Designing a nanobody against methionine sulfoxide reductase MsrB

How does a binder grip a surface that mixes aromatic rings, exposed backbone and charged side chains? This site on the peptide methionine sulfoxide reductase MsrB offers all three, and each needs a different kind of partner. Every structure and outcome here is computed, and binding has not been measured.

The target: MDKLEKSLDVWRELLSDERFRICRLGGTERAFSGEYYATSVPGVYHCACCDAPLFDSDAKYDAGCGWPSYFQPVAASALTSRDDYSHGMHRIEVLCARCDAHLGHVFPDGPPPTGLRYCINSASLRLKPRDEG

The starting nanobody: QVQLQESGGGLVQPGGSLRLSCIASGRTSSILDMGWFRQVPGKERTFVSGIHWPFGETYYVNSVKGRFTISRDRAKNTVYLQMNSLKPEDTAVYYCAAVDMNTRKEYWGQGTQVTVSS

Predicted structure:
Amino acid sequence: MDKLEKSLDVWRELLSDERFRICRLGGTERAFSGEYYATSVPGVYHCACCDAPLFDSDAKYDAGCGWPSYFQPVAASALTSRDDYSHGMHRIEVLCARCDAHLGHVFPDGPPPTGLRYCINSASLRLKPRDEG
Amino acid sequence: QVQLQESGGGLVQPGGSLRLSCIASGRTSSILDMGWFRQVPGKERTFVSGIHWPFGETYYVNSVKGRFTISRDRAKNTVYLQMNSLKPEDTAVYYCAAVDMNTRKEYWGQGTQVTVSS
Repeated sequence: MDKLEKSLDVWRELLSDERFRICRLGGTERAFSGEYYATSVPGVYHCACCDAPLFDSDAKYDAGCGWPSYFQPVAASALTSRDDYSHGMHRIEVLCARCDAHLGHVFPDGPPPTGLRYCINSASLRLKPRDEG
Repeated sequence: QVQLQESGGGLVQPGGSLRLSCIASGRTSSILDMGWFRQVPGKERTFVSGIHWPFGETYYVNSVKGRFTISRDRAKNTVYLQMNSLKPEDTAVYYCAAVDMNTRKEYWGQGTQVTVSS
């Protein structure tokens, strides 16, 4: 795994204000407002910070939540996770394994085959549409 | 669980105004964002406007900016949508929505009809 490290000052110069706030500072995009909330375009979602592939559209589903949701990443090695005790509850934060961008959270209430729901900020992603032919 | 009830819809002439209300009840302490969607028959529901519940940041789709204003009264657990300069294309069923900060799950009201016609 090629770990990518940059200072916060470098990330601030490379990212829009919103992507910086979410990906580097751990913010949350406003519900319903994200580019990929209702997107059905086939393709691969890459990390908005480092361009690593994170999720395939084949794993995207309508979870009834205000952000894009997936039942698995492209590979187990694409993400890391850590405990998040903010707001007085225990959640599991998910991060880009390559650059530690904050992506969102994972919940154990997802559909088969994994039973997992990855609830991800659109601002942490960049969709690369699949070329069908 | 959170329950949402809209009111304030009706028939209005082009250029007119309406104010929609949405009262939240139940487990409202964990609401993160609230907002309004609208749906024309035969089409998908589309986002109109939202408000970050704790601090009041508002956000809108471009087609309603300058005409619609979302606001909240936290003491009454109520979100409002002031709709000015209404156009026939604003005709739709308007739905109130809320998102829980912990689970990020959506809650929806039953909708209120807005009709703009001469």

Residues are numbered sequentially along each chain, not by an antibody scheme. Each mutant is made from, and compared with, the best design so far, called the baseline.

1. What does Y59->L do in the binder's CDR2? It is predicted to impair binding severely. The tyrosine lies against target R30 and S33 and hydrogen-bonds to the backbone of target A31. Leucine cannot supply that bond, and the mutant has no reliable placement.

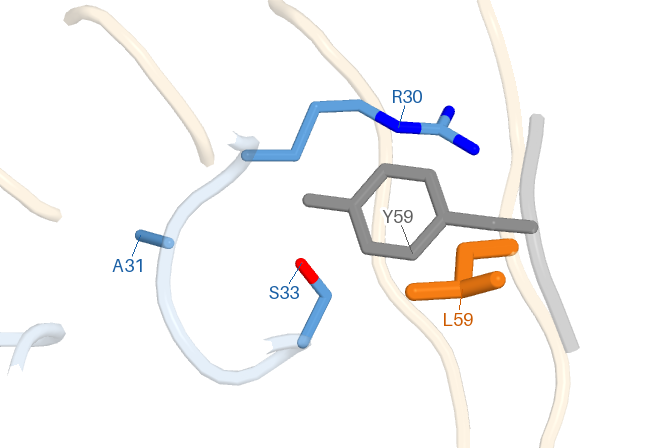
Y59->L beside target R30, A31 and S33, with the old side chain gray, the new one orange and the target's residues blue. Dashes in these pictures mark polar contacts in a single prediction; the text counts only contacts that most of the models share.

2. How does D33->L/R104->S fare? It comes out far behind in the prediction. In CDR1, D33 forms a salt bridge with target R30 and bonds to the target's A31 backbone; in CDR3, R104 rests on target W67 and C119. Lost polar bonds, lost bulk or both could explain why no dependable complex forms.

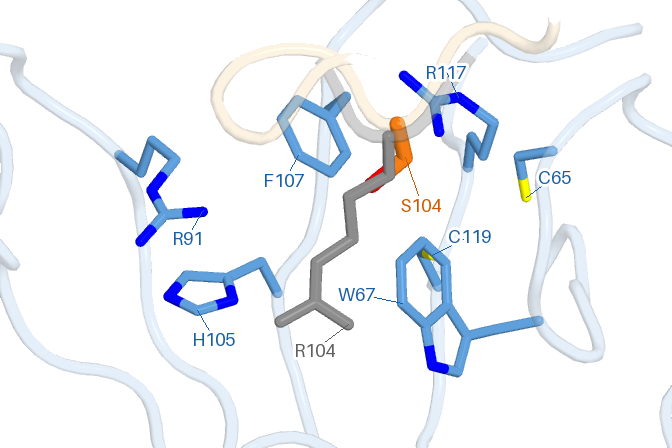
R104->S, overlaid on the baseline pose, near target W67, R91 and C119.

3. What happens with E106->W in CDR3? Affinity is expected to fall sharply. The glutamate fits against target F32 and the G64–G66 loop, hydrogen-bonding to target Y37 and pairing backbones with target G64. Tryptophan may be too bulky here, though the uncertain pose cannot confirm it.

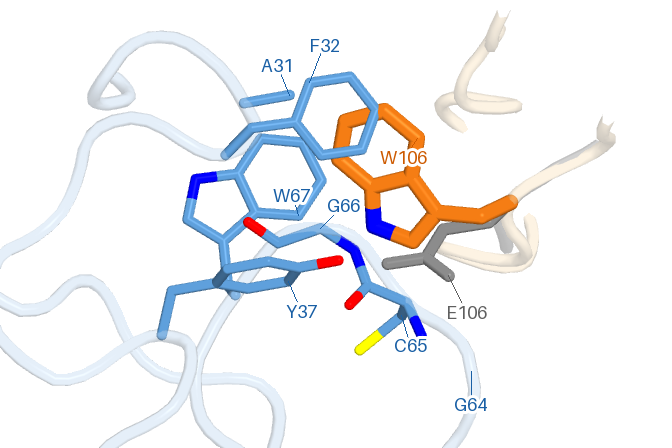
E106->W, overlaid on the baseline pose, among target F32, Y37 and G64–G66.

4. And T103->M, also in CDR3? It is predicted to be very harmful, and the binder finds no settled position. T103 bonds to target R117 through its own backbone, which methionine shares, so the contacts do not explain the result.

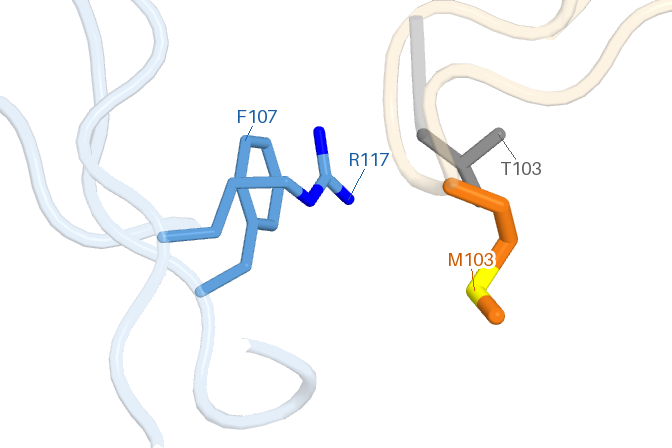
T103->M near target F107 and R117.

5. What comes of R104->K/E106->Y? Modelled binding suffers greatly, with no trustworthy pose. Lysine keeps a positive charge near target R91, while tyrosine puts a ring where glutamate bonds to target Y37. The E106->W result casts suspicion on the ring, but the two mutations are not separated.

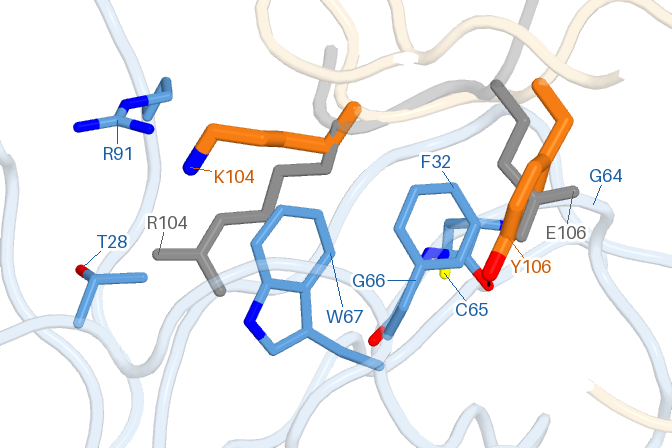
R104->K/E106->Y with target F32, G64–G66, W67 and R91.

6. What about E57->D/Y59->T in CDR2? The pair is expected to reduce affinity greatly, and its placement is unresolved. E57 only grazes target R30, whereas Y59 has both packing and a hydrogen bond to lose, making it the likelier cause.

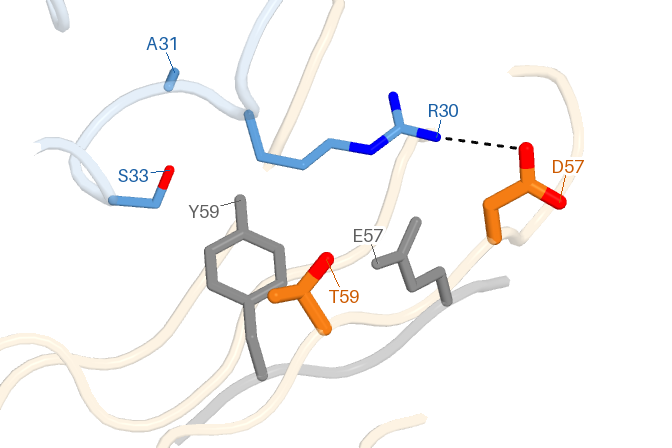
E57->D/Y59->T beside target R30, A31 and S33.

7. How does Y59->F compare? It falls far behind in the prediction, without a convincing pose. Phenylalanine keeps the ring and lacks only the hydroxyl, which suggests that the bond to the target's A31 backbone matters greatly in this baseline.

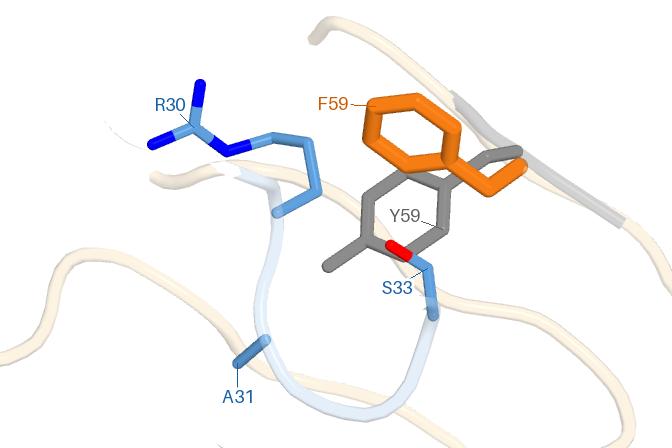
Y59->F, overlaid on the baseline pose, beside target R30, A31 and S33.

8. What does Y59->D bring? It is predicted to impair binding heavily, leaving no clear binding mode. An acid might seem suited to target R30, but aspartate probably has neither the reach nor the broad face of tyrosine.

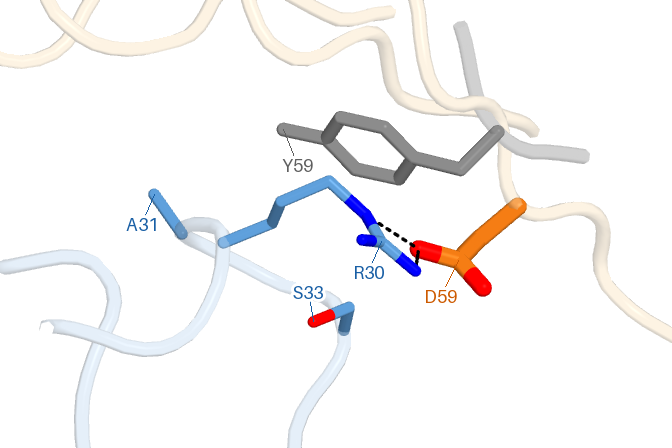
Y59->D near target R30, A31 and S33.

9. What about Y59->D/E106->N? This too is predicted to be very harmful, with no firm placement. Asparagine shortens and neutralizes the side chain that bonds to target Y37, but Y59->D alone is already so damaging that the second mutation cannot be judged.

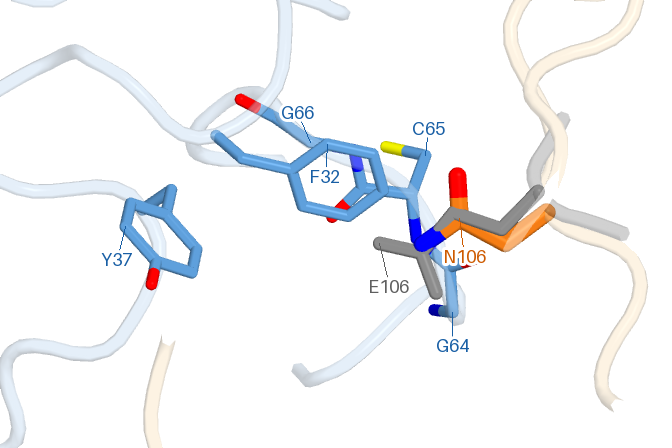
E106->N among target F32, Y37 and G64–G66.

10. What does M101->E do in CDR3? It is predicted to improve binding, and the mutant becomes the baseline. Methionine only brushes target R91, while the glutamate bonds to it through its own backbone. Binder R104 gains contact with target F107 and loses its backbone pairing with target G66, to which binder E106 now bonds. No salt bridge appears, so the benefit may come from a resettled loop and a more favorable local charge.

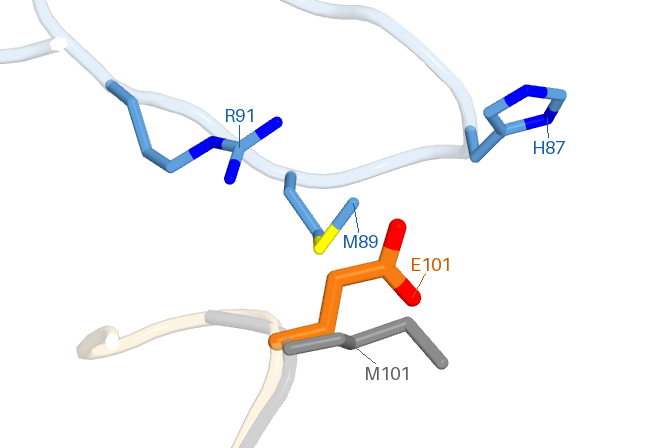
M101->E near target H87, M89 and R91.

11. What follows from N102->Y, next door? It is predicted to be harmless but no help, and is not kept. Both side chains lean on target M89, so the ring finds no new partner, and binder E106 loses its bond to the target's G66 backbone.

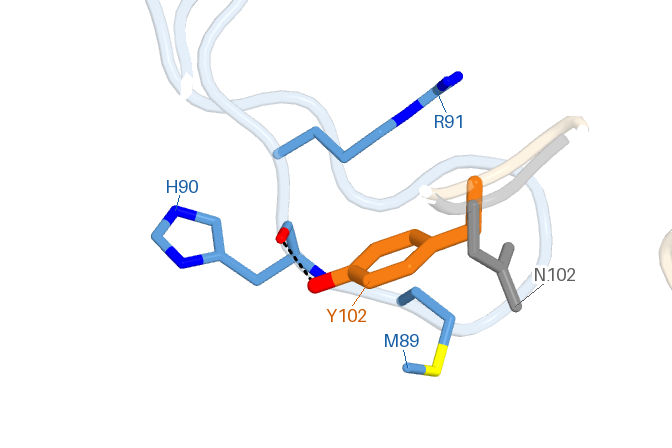
N102->Y beside target M89, H90 and R91.

12. How does Y59->V fare on this baseline? It is expected to reduce affinity. Valine still touches target R30 and S33, but the bond to the target's A31 backbone is gone. The drop is milder than for earlier replacements of Y59, perhaps because the baseline now carries E101.

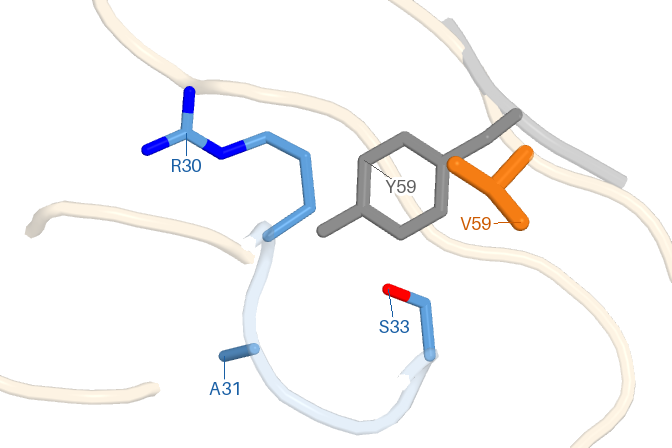
Y59->V beside target R30, A31 and S33.

13. What is the effect of R104->E? It comes out ahead in the prediction and is carried forward. Arginine bonds to target T28 but sits close to the like charge of target R91. Glutamate gives up the T28 bond, forms a salt bridge with R91 and hydrogen-bonds to target H105. It keeps the packing against target W67, F107 and C119 and its backbone bond to target R117. Turning repulsion into attraction while preserving the fit plausibly explains the gain.

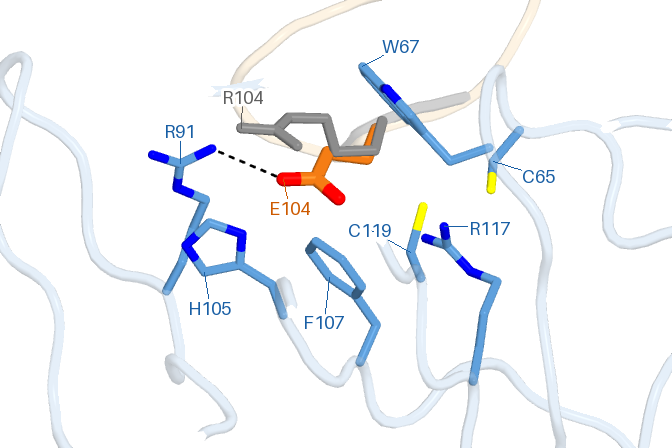
R104->E among target W67, R91, H105, F107, R117 and C119.

14. What happens with D33->L/V99->L? The pair is predicted to impair binding severely, and no credible pose remains. Leucine at 33 cannot hydrogen-bond through its side chain to the target's A31 backbone. In CDR3, V99 nestles against target A31, F32 and W67, where leucine may be crowded. Either could be responsible.

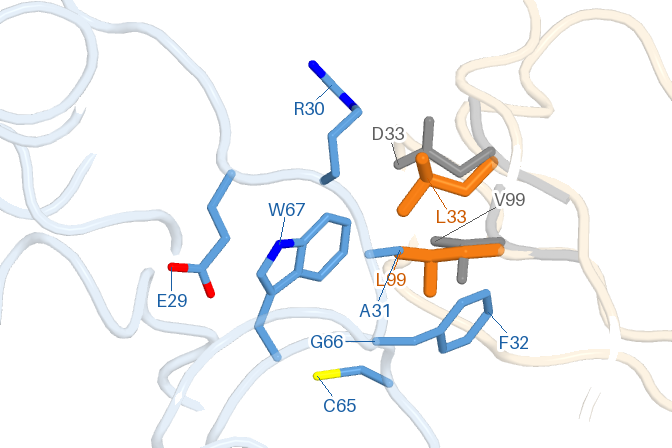
D33->L/V99->L, overlaid on the baseline pose, near target R30, A31, F32 and W67.

15. What does K105->R change in CDR3? Expected affinity stays about level, so the baseline keeps lysine. Arginine adds a salt bridge with target D109 and a bond to the target's A63 backbone. It loses lysine's packing against target R117 while staying near that positive charge, so gains and losses may cancel.

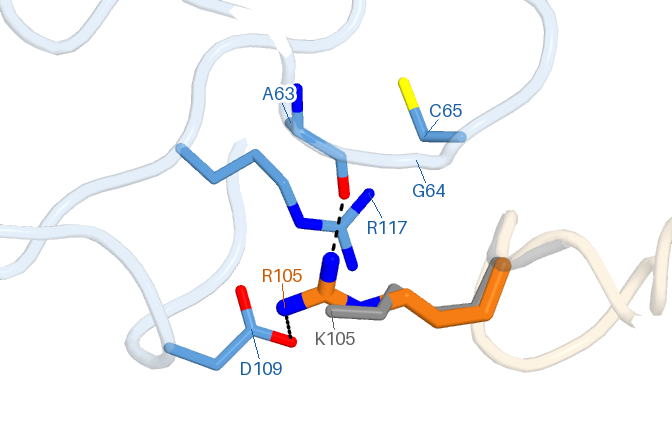
K105->R near target A63, D109 and R117.

16. How does V99->A/E104->S turn out? It is predicted to be very harmful. Alanine still meets target F32 and W67 but loses A31. Serine keeps target W67 and C119 and pairs backbones with G66, yet loses R91, H105, F107 and R117. Binder E57 also loses a salt bridge with target R30, and binder E101 its contact with target M89. Both smaller side chains may contribute.

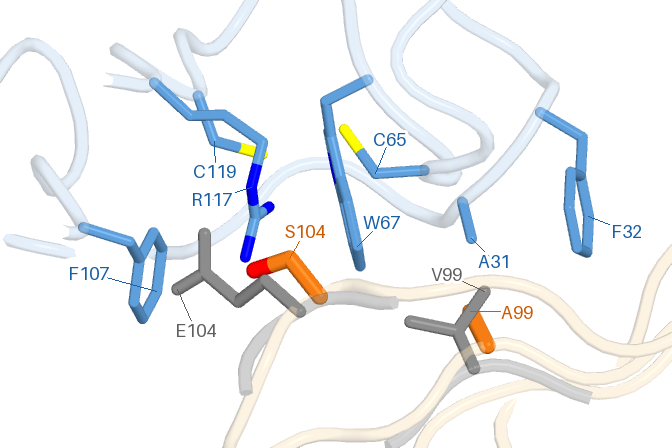
V99->A/E104->S among target A31, F32, W67, F107 and C119.

17. What about T58->P/N102->E? The pair is expected to enhance affinity and becomes the baseline. Position 58 in CDR2 has no lasting target contact before or after, and position 102 stays against target M89, so the contacts offer no explanation. Proline might stiffen the backbone, or glutamate might suit the nearby target R91, but neither is tested alone.

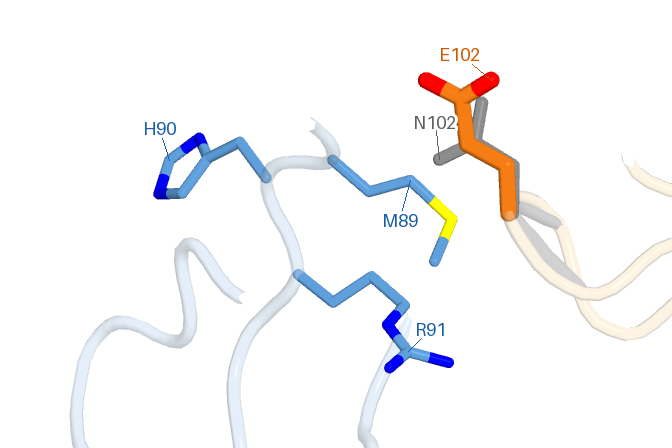
N102->E beside target M89, H90 and R91.

18. What does V99->A/E102->Y do? It comes out far behind in the prediction. Alanine again loses target A31 while keeping F32 and W67, and tyrosine stays on target M89. Since tyrosine at 102 is harmless on an earlier baseline, V99->A is suspect, although here the tyrosine also removes a negative charge.

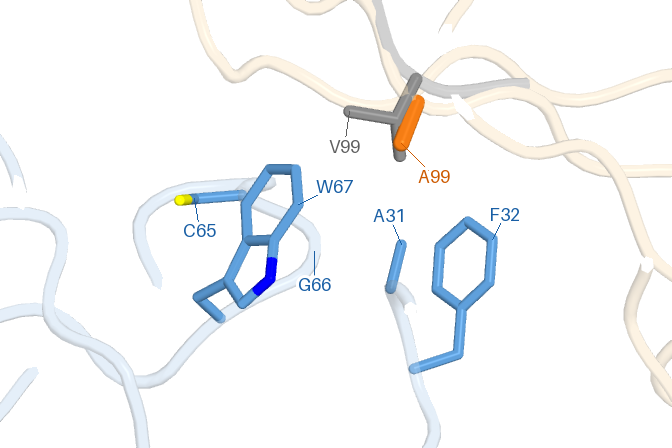
V99->A near target A31, F32 and W67.

Which design is best overall? The one carrying T58->P/M101->E/N102->E/R104->E, which is predicted to bind far better than the start, with a confidently modelled interface.

Its sequence: QVQLQESGGGLVQPGGSLRLSCIASGRTSSILDMGWFRQVPGKERTFVSGIHWPFGEPYYVNSVKGRFTISRDRAKNTVYLQMNSLKPEDTAVYYCAAVDEETEKEYWGQGTQVTVSS

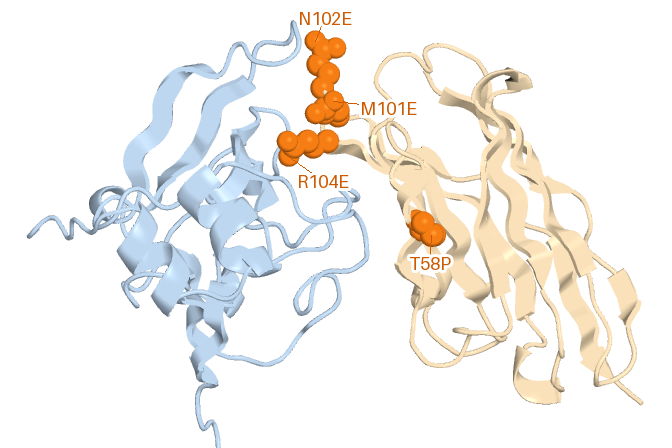
The final complex, with the target pale blue, the binder pale orange and the side chains that differ from the start as orange spheres.

What does this target want from a binder? The predictions favor nonpolar cover for its aromatic residues: binder F37, F47 and A97 meet target F32, binder L32 meets target W67, and valine at 99 touches both. Along target R30–S33 they favor tyrosine at 59, hydroxyl included, with binder D33 also bonding to the A31 backbone and binder E57 pairing with R30.

In CDR3 they favor glutamate at 104, which both packs and pairs with target R91, glutamate at 101 nearby, and glutamate at 106 against target Y37 and G64–G66. Binder position 102 shows some latitude, and 105 takes lysine or arginine.

The predictions argue against replacing binder Y59, against arginine at 104, methionine at 103 and large rings at 106. Leucine at 33, serine at 104 and resizing V99 also look risky, though each is seen only alongside another mutation.